# Interface substitutions in a nanobody designed against a DPF motif protein

The starting design was a 121-residue nanobody (VHH), modelled with all three CDR loops and part of its framework against cysteine-rich DPF motif domain-containing protein 1 from the Closterium peracerosum-strigosum-littorale complex. Structures and effects alike came from computation, not experiment. Numbering is sequential along each chain, with no antibody scheme applied.

Target sequence: MDSGVDKVVPEKASRGTIFTCNLCKLEARFDYLGRRPPFAPHIAFLEDGYICRDPFGSSSSSQRPLFLGSACSLCHATVCCSLSCSFFFAKRFCLPCARQNVAAFCPEAQAELLKALGAKP

Starting binder: EVQLVESGGGLVQPGGSLRLSCAASGRSSSFLKVGWFRQAPGKGRELVASIFVLGGSTYYPDSVEGRFTISRDNAKRMVYLQMNSLRAEDTAVYYCAAVGYGTSPPNPVYWGQGTQVTVSS

The two are predicted to dock like this:
Amino acid sequence: MDSGVDKVVPEKASRGTIFTCNLCKLEARFDYLGRRPPFAPHIAFLEDGYICRDPFGSSSSSQRPLFLGSACSLCHATVCCSLSCSFFFAKRFCLPCARQNVAAFCPEAQAELLKALGAKP
Amino acid sequence: EVQLVESGGGLVQPGGSLRLSCAASGRSSSFLKVGWFRQAPGKGRELVASIFVLGGSTYYPDSVEGRFTISRDNAKRMVYLQMNSLRAEDTAVYYCAAVGYGTSPPNPVYWGQGTQVTVSS
């Protein structure tokens, strides 16, 4: 139980709360805020975030929950997980914060960030 | 209002290839998820490919893994299903499906009318 981390209306209380990415302005409803959605009990995400049910799934065993995004660890802005909006290495950072703070990342994270910013193979 | 129109179905020999297309039109053409379902005679509708737009991750069931590839062309508002190494068991009506960004109803699912694929010698 992690009630302290589920600050926005959790799935068990109600639905219909809106996720908005501060960069691309994408809006979607989410069903759960946290990392262990109750509607997909075999899934644990690497971070707390805004999660919705997969409308293509028909049962809890076939649910592949959709991770919409989370808060930037530096500026706290809500950003989606698109590679054009955020970077994840242990924690999520919006791209502006990641770009401005490249030198503060460890060498492995710097390499991954540079790949995300410029690489595509 | 969102409309999905499939094309590219037809008759093909076993071992052959076919490319299905899905054109999206309407007021909102941005989708959270897109996918392809199929329904063979006497069976239920089953998911054969999907893509989560934000993260780019794809899903394929074991029955088509390695043979089918879903892709998108954002500029043309198109979703594709490349089907290779086709087998008689792939014979079905194929439906394009998309999950919209919506608050009422939340995350609606839109369906096309279907296109017939027949794999027969």

Binder Lys33, Phe37, Leu47, Ser50, Ala97 and Val99 surrounded Phe56 in a target loop, and Lys33 formed a salt bridge with target Asp54. Binder Leu32, Phe52 and Leu54 covered a patch comprising target Leu66, Phe67, Leu68, Cys80 and Cys81, while Tyr59 met target Arg64. In CDR3, Tyr101, Thr103 and Pro106 lay against target Leu26, Ile18 and Arg29, respectively, and Asn107 hydrogen-bonded to the Arg29 backbone. Each substitution below was made in the binder, starting from the running best.

## 1. Lys33→Leu

Predicted binding after Lys33→Leu in CDR1 was worse than that of the starting design. Leucine kept the contacts with target Phe56 and Leu66 and added Pro55, but lost the salt bridge to Asp54. Binder Pro106 also left target Arg29. Nonpolar packing apparently could not replace the charge pair.

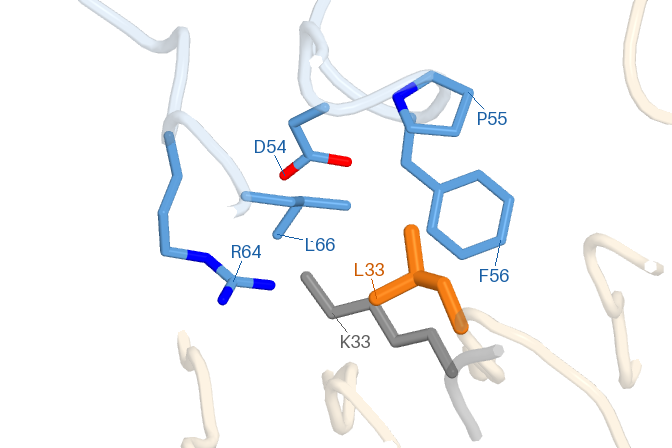
Lys33→Leu near target Asp54, Pro55, Phe56 and Leu66, with the old side chain gray, the new one orange and target residues blue. The close-ups each come from a single predicted structure, whose polar contacts are dashed; the text goes by what most predictions agree on, which may be fewer bonds.

## 2. Ala97→Met

Adding Ala97→Met in CDR3 was expected to make binding much weaker. Alanine had rested against target Phe56, whereas the variant could not be placed reliably on the target. The longer side chain probably took up space needed by the ring.

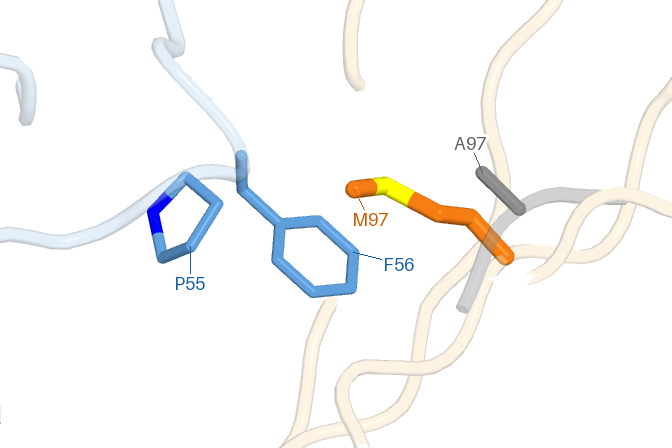
Ala97→Met beside target Pro55 and Phe56.

## 3. Val34→Met

With Val34→Met in CDR1, the binder was predicted to hold the target more loosely. Both residues only grazed target Phe56, and binder Pro105 replaced Pro106 against target Arg29. These contacts offered no clear explanation.

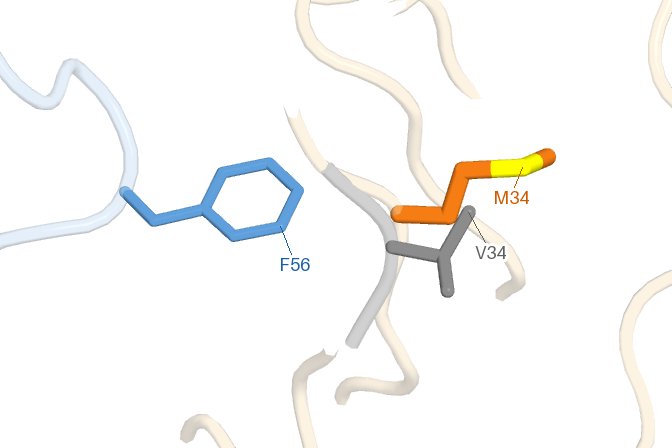
Val34→Met near target Phe56.

## 4. Gly102→Gln

Engineered into CDR3, Gly102→Gln greatly loosened modelled binding. Glycine had made no consistent target contact, and glutamine merely brushed target Glu27 and Arg29. The contacts did not account for the loss, though the loop may need a backbone geometry that glycine adopts most easily.

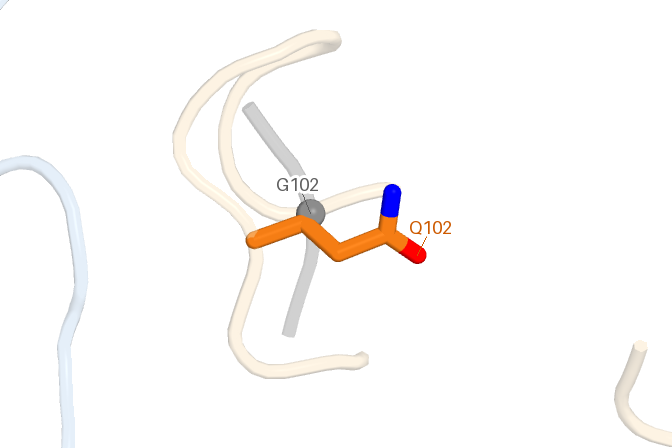
Gly102→Gln, with no target residue near enough to be drawn.

## 5. Asn107→Ile

With Asn107→Ile in CDR3, predicted binding weakened. The hydrogen bond to the backbone of target Arg29 gave way to packing against target Cys52. Binder Gly102 gained a backbone hydrogen bond with Arg29, and Pro105 took over from Pro106 there. The bulky, branched side chain may have fitted poorly and displaced the loop.

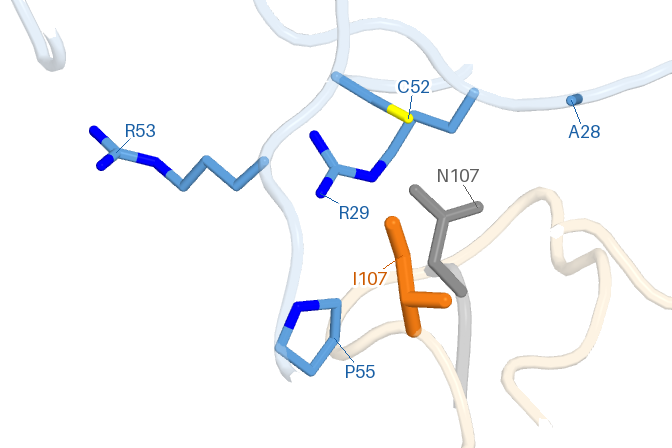
Asn107→Ile near target Arg29, Cys52 and Pro55.

## 6. Tyr101→Pro

Computed engagement of the target by the Tyr101→Pro variant strengthened, making it the running best. In CDR3, tyrosine had lain against target Leu26, whereas proline only skimmed Glu27. Binder Pro105 replaced Pro106 at target Arg29, while binder Lys33 and Tyr59 lost contact with target Leu66 and Arg64, respectively. The contacts did not explain the gain, but proline restricts the backbone and may have steadied the loop in a suitable shape.

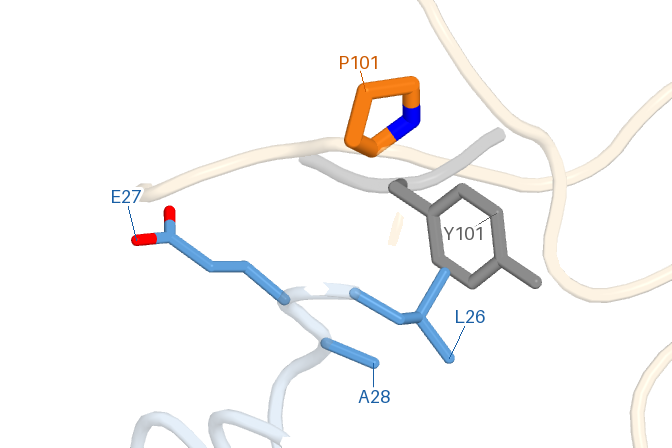
Tyr101→Pro beside target Leu26, Glu27 and Ala28.

## 7. Ser50→Ile

Predicted binding after Ser50→Ile in CDR2 was far worse than that of the running best, which now carried Pro101. Serine had sat against target Phe56, but isoleucine made only a glancing contact with Ser62. The binder shifted, and its Leu32, Lys33 and Phe52 lost their packing on target Leu68, Asp54 and Cys81, respectively. This suggested little spare room beside Phe56.

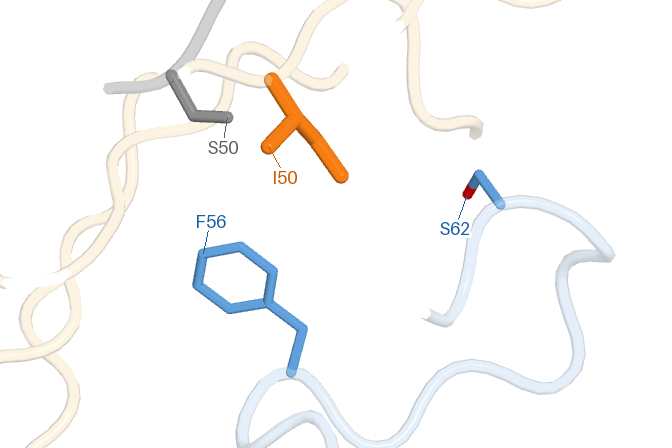
Ser50→Ile near target Phe56 and Ser62.

## 8. Asn107→Ala

Adding Asn107→Ala was expected to leave binding about the same, and it was not retained. Alanine gave up the hydrogen bond and packing with target Arg29, only brushing Arg29 and Pro55. Binder Lys33, Tyr59 and Thr103 regained contact with target Leu66, Arg64 and Ile18, respectively. The hydrogen bond thus seemed dispensable, pointing to size or shape as the difficulty with isoleucine.

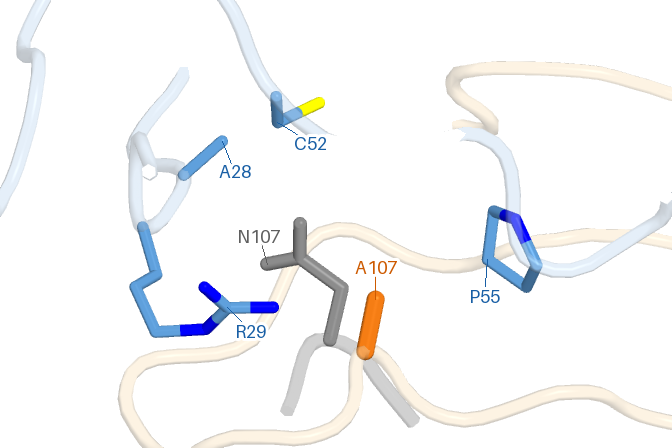
Asn107→Ala near target Arg29, Cys52 and Pro55.

## 9. Lys33→Arg and Gly35→Lys

With Lys33→Arg and Gly35→Lys in CDR1, the binder was predicted to hold the target far more loosely. Lys33 had paired with target Asp54 and lain against Phe56, which Gly35 lightly touched. No dependable binding position emerged for the variant. Arginine preserved the charge, but added bulk at either position could have crowded Phe56.

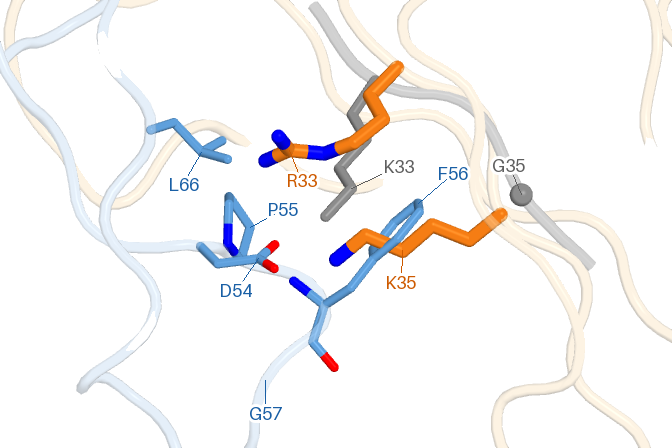
Lys33→Arg and Gly35→Lys, overlaid on the earlier design's pose, near target Asp54, Phe56 and Leu66.

## 10. Ser30→Asp and Val99→Arg

Introduced together, Ser30→Asp in CDR1 and Val99→Arg in CDR3 sharply loosened modelled binding. Ser30 had grazed target Leu26, and Val99 had packed against Pro55 and Phe56. The variant's placement was too uncertain to assign contacts. Both substitutions put charge beside nonpolar target residues, a plausible penalty, but their effects were not separated.

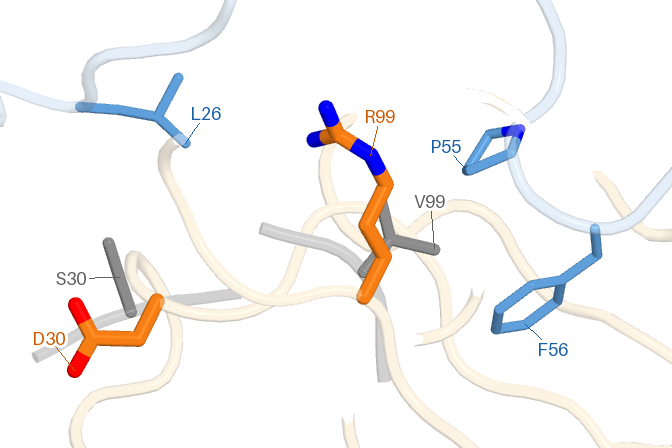
Ser30→Asp and Val99→Arg near target Leu26, Pro55 and Phe56.

## 11. Gly55→Trp and Ala98→Gly

With Gly55→Trp in CDR2 and Ala98→Gly in CDR3, predicted binding weakened. Tryptophan packed against target Cys81, which glycine had only skimmed, but binder Phe52 lost that same contact. Position 98 remained marginal to target Phe56. The indole may simply have traded one contact for another, and the new glycine may have loosened CDR3, so either could have contributed.

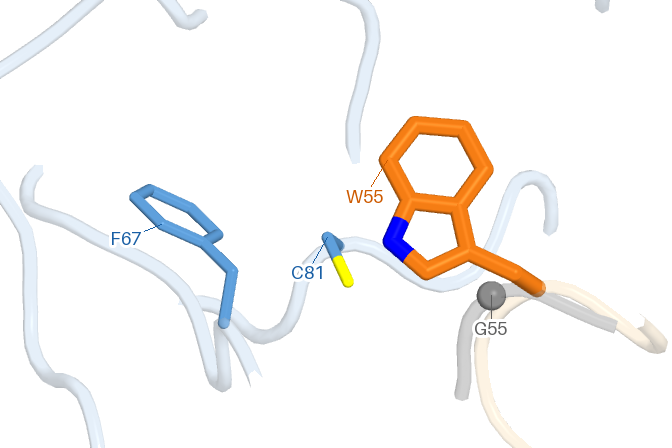
Gly55→Trp beside target Phe67 and Cys81.

## 12. Phe52→Tyr and Leu54→Phe

Computed engagement by the variant with Phe52→Tyr and Leu54→Phe in CDR2 was essentially unchanged, and the pair was not retained. Tyrosine kept target Leu66 but exchanged packing on Phe67 and Cys81 for a hydrogen bond to the Phe67 backbone. Phenylalanine kept target Leu68, Cys80 and Cys81, trading Leu26 for Ser82. Binder Thr103 also settled against target Ile18. The patch appeared to tolerate these aromatics, although opposing effects could have cancelled.

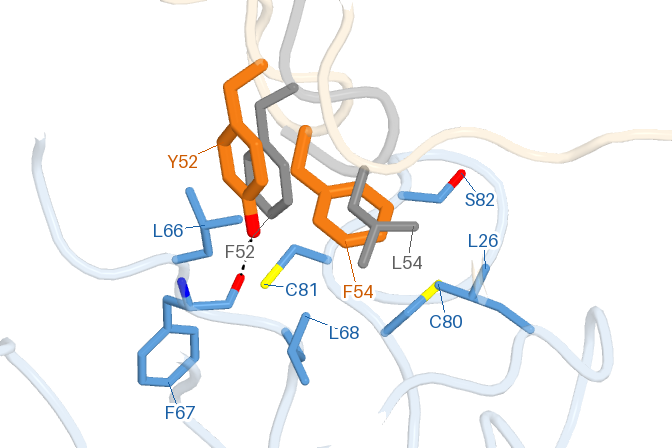
Phe52→Tyr and Leu54→Phe against target Leu66, Phe67, Leu68, Cys80 and Cys81.

## 13. Asn107→Tyr

Predicted binding after Asn107→Tyr was worse than that of the running best. The hydrogen bond to the target Arg29 backbone survived, while packing moved from Arg29 to Pro55. Binder Tyr59, Pro101 and Thr103 gained contacts, but Leu32 and Lys33 lost their packing on target Leu68 and Asp54, respectively. Together with the isoleucine and alanine variants, this suggested that compactness mattered more here than hydrogen bonding.

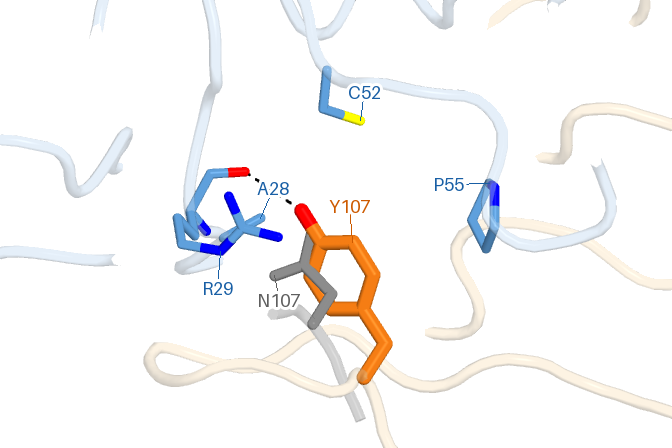
Asn107→Tyr near target Arg29, Cys52 and Pro55.

## 14. Gly35→Ala and Ser50→Arg

Adding Gly35→Ala in CDR1 and Ser50→Arg in CDR2 was expected to make binding much weaker. Both original residues had bordered target Phe56, and the variant gave no reliable complex. Crowding by arginine would agree with the Ser50→Ile result, although alanine may also have contributed.

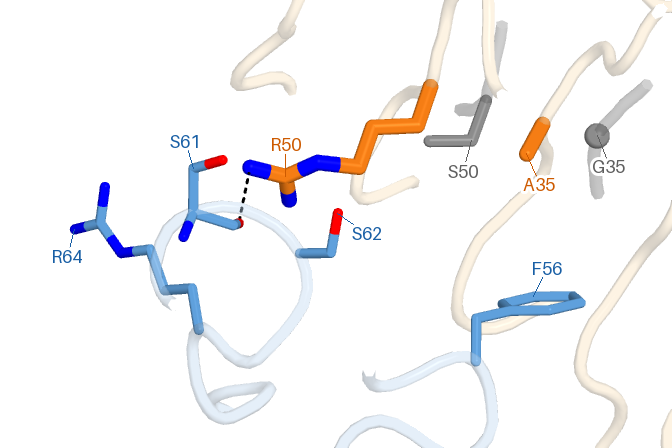
Gly35→Ala and Ser50→Arg near target Phe56, Ser62 and Arg64.

## 15. Thr103→Val and Ser104→Asp

With Thr103→Val and Ser104→Asp in CDR3, the binder was predicted to hold the target more tightly, and both were retained. Threonine had only brushed target Ile18, Glu27 and Arg29, whereas valine packed against Ile18 and Glu27. Serine had grazed Arg29, and aspartate made no consistent contact. Binder Lys33, Tyr59 and Pro101 gained packing on target Leu66, Arg64 and Leu26, respectively, while Leu54 lost it on Cys80, and Pro105 and Asn107 on Arg29.

Replacing a hydroxyl with a methyl plausibly suited Ile18, and aspartate may have complemented the nearby positive charge of Arg29. Neither substitution was tested alone.

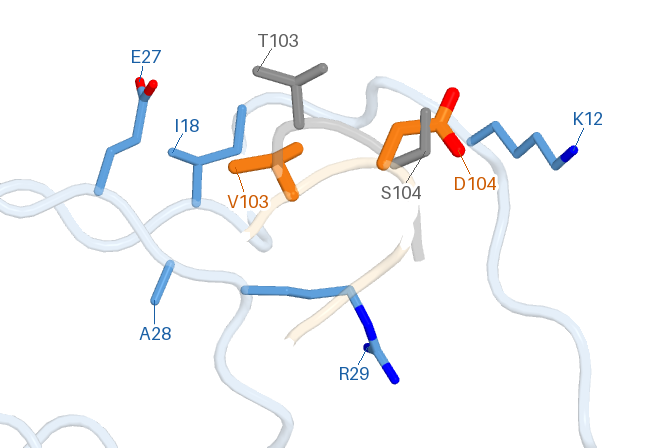
Thr103→Val and Ser104→Asp near target Ile18, Glu27 and Arg29.

## Final design

The best design combined Tyr101→Pro, Thr103→Val and Ser104→Asp. Its predicted binding was far better than at the start, and its interface was modelled with confidence. The CDR3 contacts included a backbone hydrogen bond between binder Gly102 and target Arg29.

Final binder: EVQLVESGGGLVQPGGSLRLSCAASGRSSSFLKVGWFRQAPGKGRELVASIFVLGGSTYYPDSVEGRFTISRDNAKRMVYLQMNSLRAEDTAVYYCAAVGPGVDPPNPVYWGQGTQVTVSS

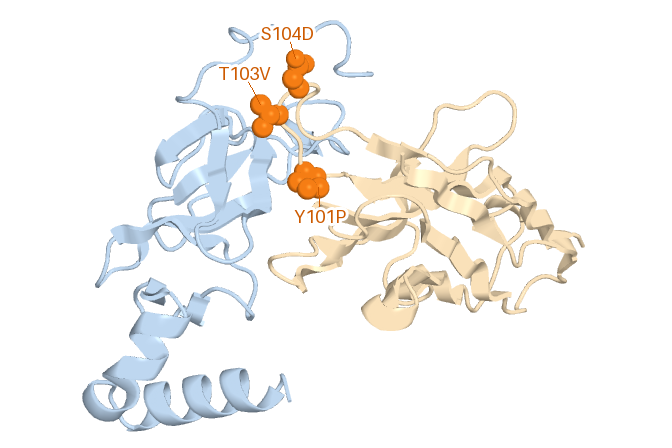
The final complex, with the target pale blue, the binder pale orange and side chains differing from the start as orange spheres.

## What the predictions favored

Target Phe56 appeared to anchor the interface. The predictions favored small binder residues at 35, 50 and 97, nonpolar Val99 and aromatic Phe37 around it, with positively charged Lys33 paired to target Asp54. The target patch around Leu66, Leu68 and Cys81 suited hydrophobic or aromatic side chains at binder positions 32, 52 and 54.

Along target Ile18 and Leu26 to Arg29, the preferred CDR3 had proline at 101, glycine at 102, the Val103 and Asp104 pair, and a compact residue at 107. The changes to avoid were a bulky residue at 107, replacement of Gly102 or loss of the salt bridge and, above all, larger or newly charged side chains crowding target Phe56.